Interviewer: The target is a helix-turn-helix transcriptional regulator from a Gemmatimonadota bacterium.

Target sequence: MKIRQTSRTGAILEELGHRVERLRLKKNQTIASLADDAGVGTATLQRMEAGEAVNLRTLIRVLRALNRLSDLDHIVPDIEVSPFEISGPRGTPRQRASKG

Starting minibinder sequence: SGLSLEEIRALLLEVAAEISKEDPKFKARFERALRENPNALPEMAEIGAENFKKYEVDLEDPIDLKNAMYDVLADYEAREAKRRAQ

Designer: Every structure and effect discussed here comes from computer prediction, not measurement.

Interviewer: Does methionine in place of the binder's Tyr55 weaken predicted binding?

Designer: Yes, it does. Tyr55, in helix 3, lies against the target's Gly39-Val40-Gly41 loop, and its backbone hydrogen-bonds to the target's Arg61. The mutant cannot be placed reliably. Glycines leave backbone exposed, which a flat ring probably covers better than a flexible chain.

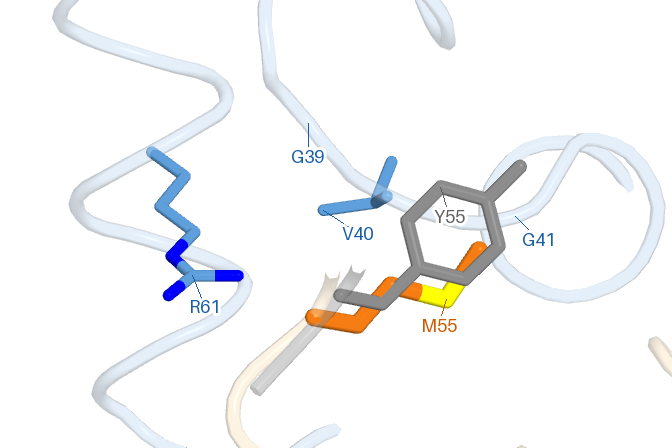
Methionine (orange) in place of binder Tyr55 (gray), with target Gly39, Val40, Gly41 and Arg61 (blue). These views use one predicted model apiece and draw its polar contacts as dashes; the text counts only contacts that most of the models share.

Interviewer: Should I prioritize leucine in place of Tyr55?

Designer: No, predicted binding falls. The binder's position again becomes uncertain, suggesting that hydrophobicity alone cannot replace the ring. The starting design remains the template.

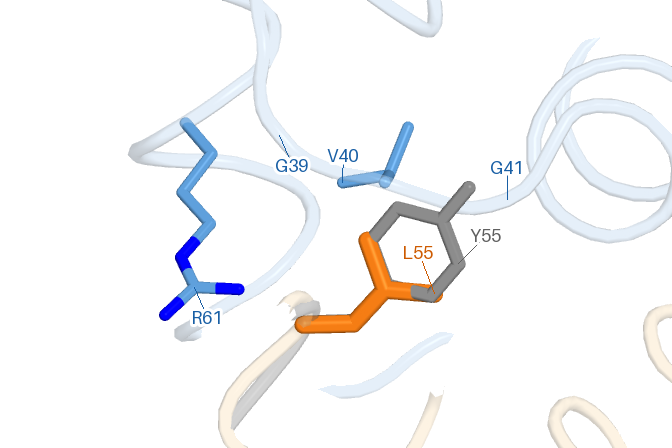
Leucine in place of Tyr55, with target Gly39, Val40, Gly41 and Arg61.

Interviewer: Would valine in place of the binder's Ile63, with lysine in place of Ala78, help or hurt?

Designer: They are predicted to help greatly, and this mutant becomes the template. Both sit in helix 4. Ile63 only grazed the target's Ala53, Val54 and Asn55, whereas valine nestles against Ala53 and Val54. The binder's Asn67 and Asp71 gain hydrogen bonds to the backbone of target Ala53 and Thr42, respectively. The smaller side chain may let the helix settle closer. Position 78 makes no lasting contact either way, but neither mutation is tested alone.

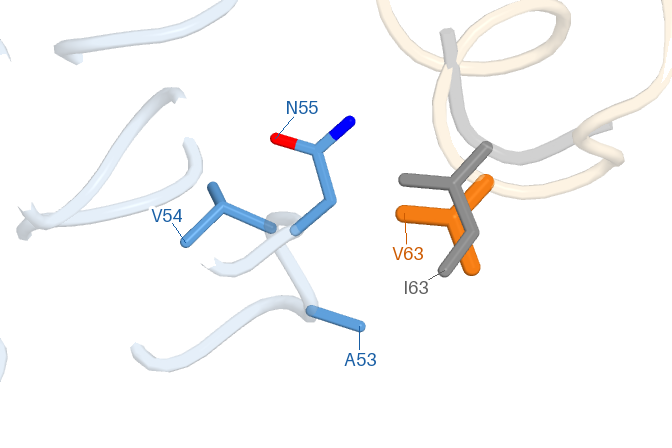
Valine in place of Ile63, with target Ala53, Val54 and Asn55.

Interviewer: Does binding rise with glutamate in place of the binder's Pro42?

Designer: Yes, in the prediction, so the template takes this mutation too. Neither residue stays in touch with the target, so contacts don't explain it. Removing a proline might steady helix 3.

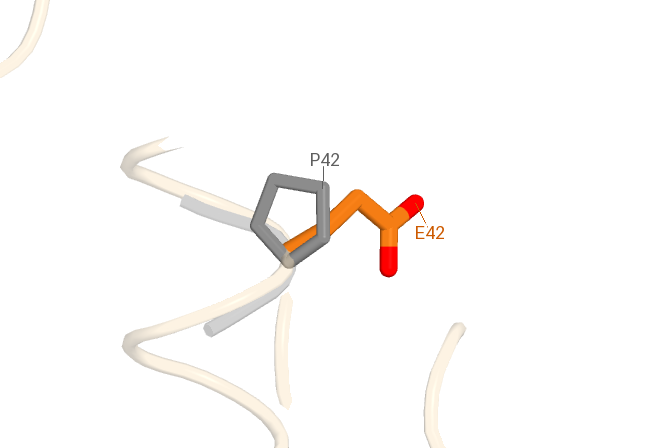
Glutamate in place of Pro42, with no target residue near enough to show.

Interviewer: With valine in place of its Asp64, would the binder lose grip?

Designer: Yes, its predicted grip loosens sharply. From helix 4, Asp64 hydrogen-bonds to the target's Asn55 and forms a salt bridge with its Arg57. Valine's side chain can do neither, which may be why no dependable binding arrangement emerges.

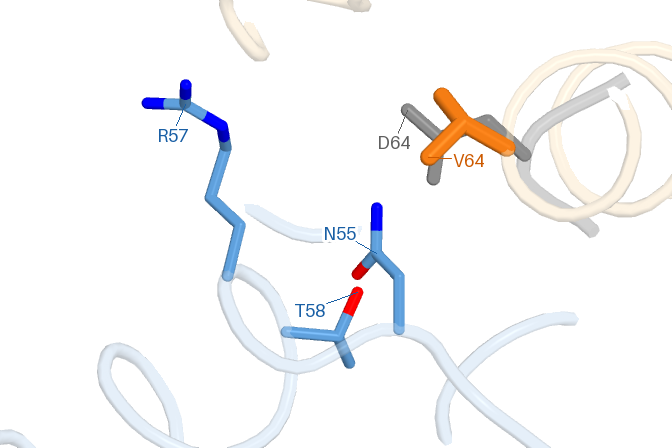
Valine in place of Asp64, with target Asn55, Arg57 and Thr58.

Interviewer: Does arginine in place of Tyr55 make a weaker binder?

Designer: Yes, much weaker by prediction. Arginine keeps contact with the target's Val40 and Gly41, and the backbone bond to Arg61. It loses Gly39, along with a backbone bond that this template makes to the target's Arg57. It probably covers the loop less well, while bringing positive charge near those arginines.

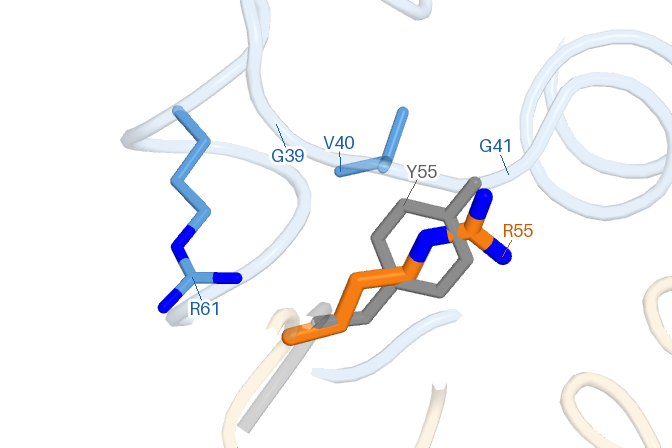
Arginine in place of Tyr55, with target Gly39, Val40, Gly41 and Arg61.

Interviewer: Should I prioritize valine in place of the binder's Lys66?

Designer: Yes, predicted binding rises, and valine joins the template. Lys66, in helix 4, put a positive charge beside the target's Arg47. Valine merely brushes that arginine, so the gain likely comes from relieving repulsion.

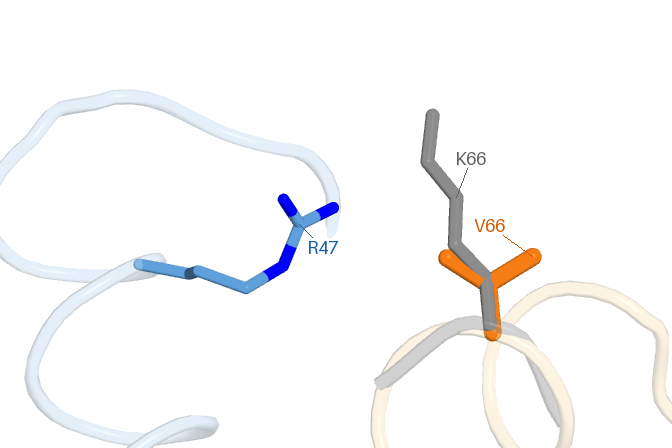
Valine in place of Lys66, with target Arg47.

Interviewer: Would aspartate in place of the binder's Asn67, with lysine in place of Asp71, help or hurt?

Designer: They are expected to hurt badly, leaving the binder without a convincing placement. Asn67 rests on the target's Thr44 and hydrogen-bonds to Arg47 and the Ala53 backbone. Asp71 lies against the target's Gly41 and Ala43, bonding to the backbone of Thr42, Ala43 and Thr44 and to the Thr44 side chain. Exposed backbone NH groups at the start of a helix suit a carboxylate rather than lysine, and aspartate lacks asparagine's hydrogen-bond donor. Either mutation could be responsible.

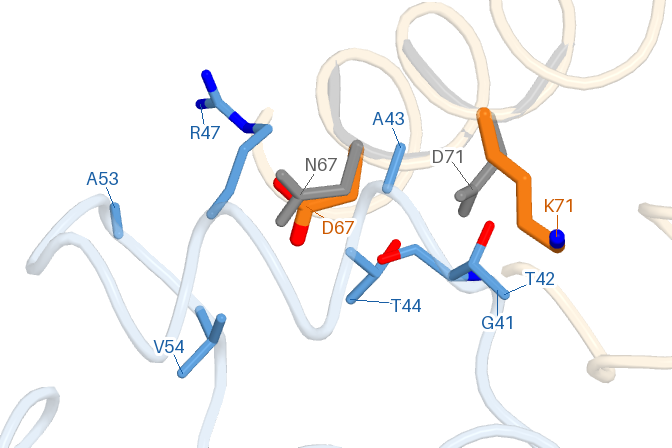
Aspartate in place of Asn67 and lysine in place of Asp71, overlaid on the template's pose, with target Gly41 to Thr44, Arg47, Ala53 and Val54.

Interviewer: Tell me whether binding rises with glutamate in place of Asp71.

Designer: No, predicted binding falls steeply. Glutamate keeps the charge and the backbone bonds but misses the side chain of target Thr44. The binder's Tyr70 also loses its hydrogen bond to the target's Arg47. The extra length seems to nudge helix 4 out of position.

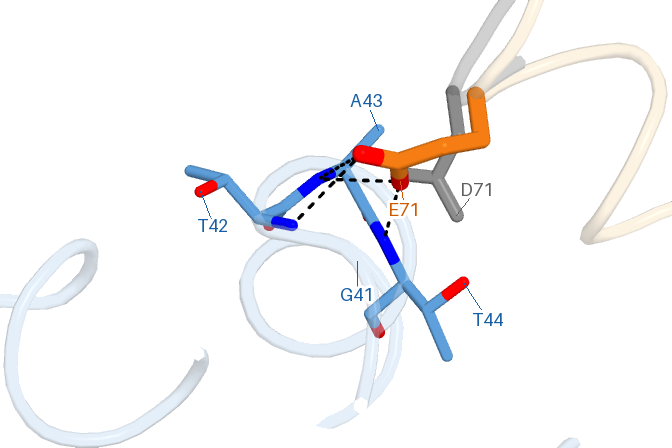
Glutamate in place of Asp71, with target Gly41, Thr42, Ala43 and Thr44.

Interviewer: Would aspartate in place of the binder's Glu43 loosen its grip?

Designer: No, the modelled grip stays about the same, so the template stands. This helix 3 position has no persistent target contact with either residue.

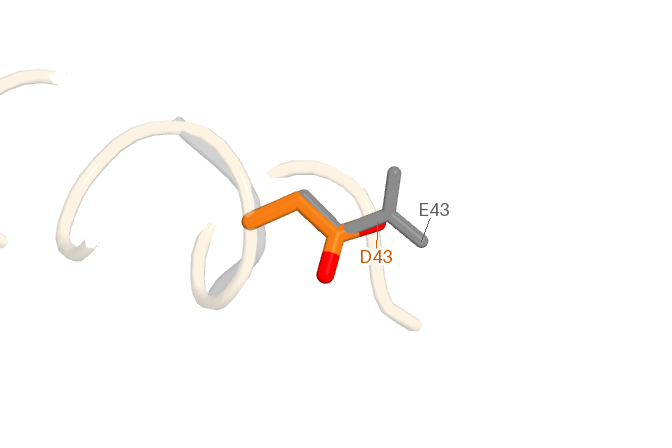
Aspartate in place of Glu43, with no target residue near enough to show.

Interviewer: Does histidine in place of the binder's Ala74 weaken binding?

Designer: No, predicted binding is essentially unchanged, and alanine stays. Ala74, in helix 4, just skims the target's Ala43, while histidine leans on both Thr42 and Ala43. There is apparently room here, but the added contact brings no clear benefit.

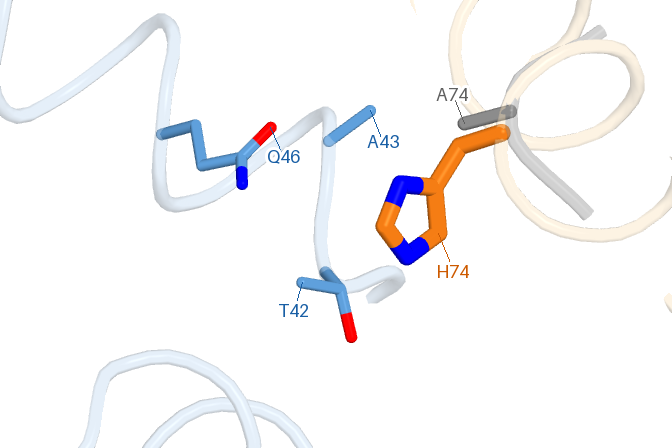
Histidine in place of Ala74, with target Thr42, Ala43 and Gln46.

Interviewer: Should I prioritize serine in place of the binder's Val63, with glutamine in place of Asp64?

Designer: No, predicted binding drops heavily. Serine trades the nonpolar fit against target Ala53 and Val54 for a hydrogen bond to Asn55. Glutamine still touches and hydrogen-bonds to the target's Arg57, but gives up the salt bridge and the Asn55 bond. The binder's Asp61, Asn67 and Tyr70 also lose bonds to target Asn55, Ala53 and Arg47, respectively. The disruption is widespread, and I can't divide it between the mutations.

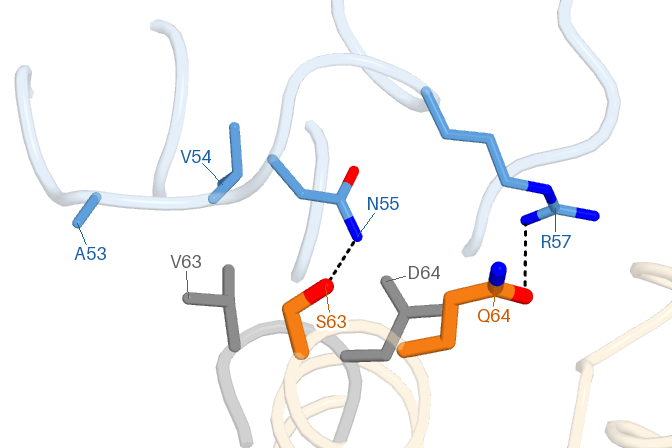
Serine in place of Val63 and glutamine in place of Asp64, with target Ala53, Val54, Asn55 and Arg57.

Interviewer: Would glycine in place of the binder's Glu56, with phenylalanine in place of Tyr70, help or hurt?

Designer: They hurt, according to the prediction. Glycine keeps this loop position's backbone bond to the target's Arg57 but loses the salt bridge with Arg61. Phenylalanine still lies against the target's Arg47 but has no hydroxyl to bond with it. Either loss, or both, could matter.

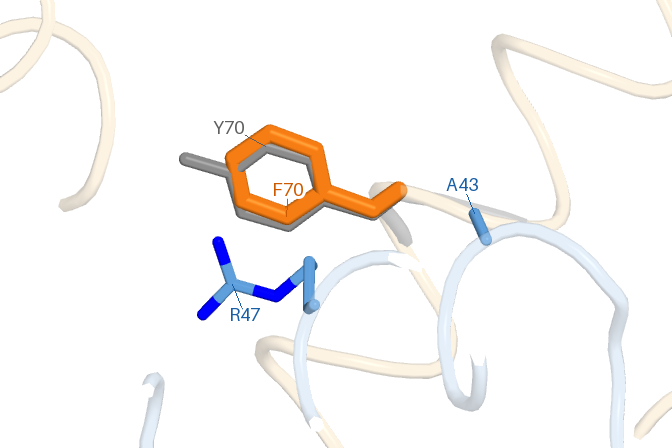
Phenylalanine in place of Tyr70, with target Ala43 and Arg47.

Interviewer: Does binding rise with threonine in place of the binder's Ile8?

Designer: No, it is predicted to stay roughly flat, so isoleucine remains. Neither side chain engages the target from this spot in helix 1.

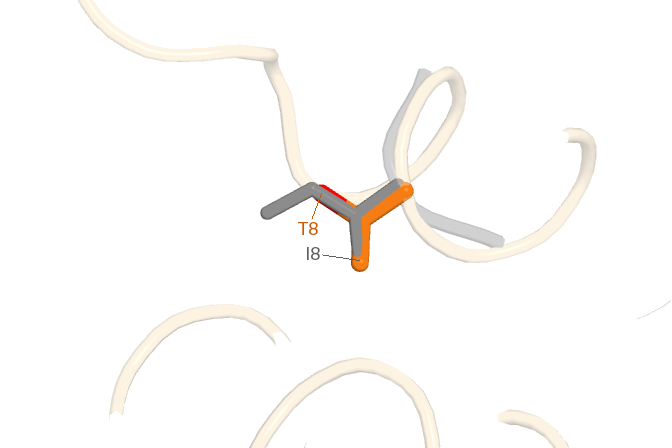
Threonine in place of Ile8, with no target residue near enough to show.

Interviewer: With arginine in place of Tyr55 and alanine in place of Glu56, would the binder lose grip?

Designer: Yes, its expected grip loosens greatly, and how it sits becomes unclear. The mutant lacks both the ring over the target's glycine loop and the acid that paired with target Arg61. The arginine alone was very costly in an earlier template, so alanine's share is unknown.

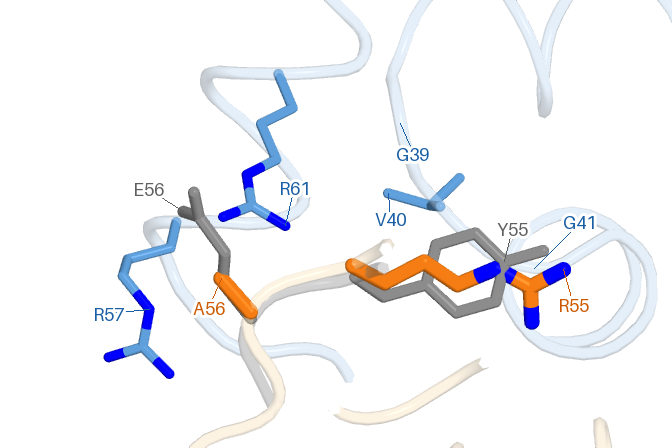
Arginine in place of Tyr55 and alanine in place of Glu56, with target Gly39, Val40, Gly41, Arg57 and Arg61.

Interviewer: Does leucine in place of Val63 make a weaker binder?

Designer: Yes, far weaker in the prediction. Leucine meets the target's Asn55 instead of Ala53 and Val54. The binder's Asn67, Tyr70 and Asp71 lose their respective bonds to the target's Ala53 backbone, Arg47 and Thr42 backbone. Those bonds were also absent with isoleucine, so a larger side chain probably props the helix away.

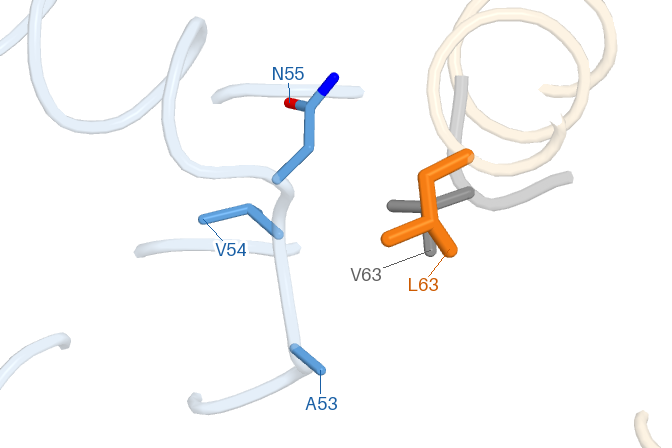
Leucine in place of Val63, with target Ala53, Val54 and Asn55.

Interviewer: Should I prioritize tyrosine in place of the binder's Glu56, with arginine in place of Asn67?

Designer: No, computed binding falls a long way, and no trustworthy complex appears. Tyrosine cannot form Glu56's salt bridge with target Arg61, and arginine puts a long, positive side chain where Asn67 bonded to target Arg47. Both are plausible causes.

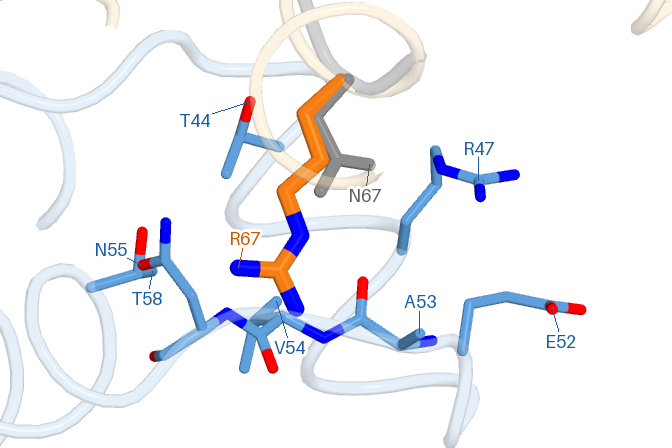
Arginine in place of Asn67, overlaid on the template's pose, with target Thr44, Arg47, Glu52 to Asn55, and Thr58.

Interviewer: Would tryptophan in place of the binder's Tyr55 help or hurt?

Designer: It is predicted to hurt severely, with the binder's placement left in doubt. Being aromatic is evidently insufficient. The target's glycine loop seems to suit tyrosine's particular size and shape.

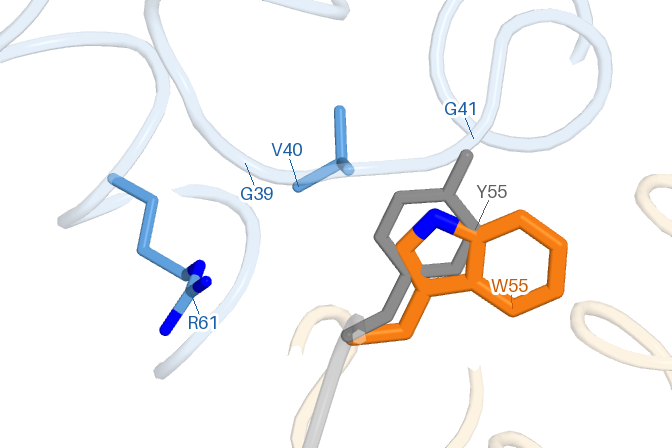
Tryptophan in place of Tyr55, with target Gly39, Val40, Gly41 and Arg61.

Interviewer: Which design comes out best?

Designer: The template carrying Glu42, Val63, Val66 and Lys78. It has a confidently modelled interface and is predicted to bind far better than the starting design.

Final sequence: SGLSLEEIRALLLEVAAEISKEDPKFKARFERALRENPNALEEMAEIGAENFKKYEVDLEDPVDLVNAMYDVLADYEKREAKRRAQ

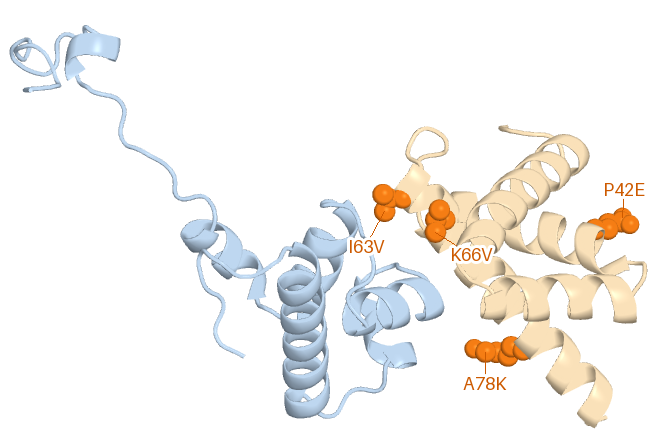
The final complex, with the target pale blue, the binder pale orange and the changed side chains as orange spheres.

Interviewer: What does this target want from a binder?

Designer: The predictions favor tyrosine at binder position 55, covering the target's Gly39 to Gly41, and a small nonpolar valine at 63, against Ala53 and Val54. They favor aspartate at 64, for the target's Asn55 and Arg57, and aspartate at 71, whose short reach suits the start of the target helix at Thr42 to Thr44.

The best design also keeps Glu56 paired with target Arg61, Asp61 bonded to target Asn55, and Asn67 and Tyr70 bonded to target Arg47, though none is tested alone. Away from the interface, glutamate is preferred to proline at binder position 42, while the mutations at 8 and 43 make little difference, as does extra contact at 74.

The predictions argue against positive charge near the target's arginines, as at binder position 66, against replacing Tyr55 or removing the acid at 64, and against longer side chains at 63 or 71, even chemically similar ones.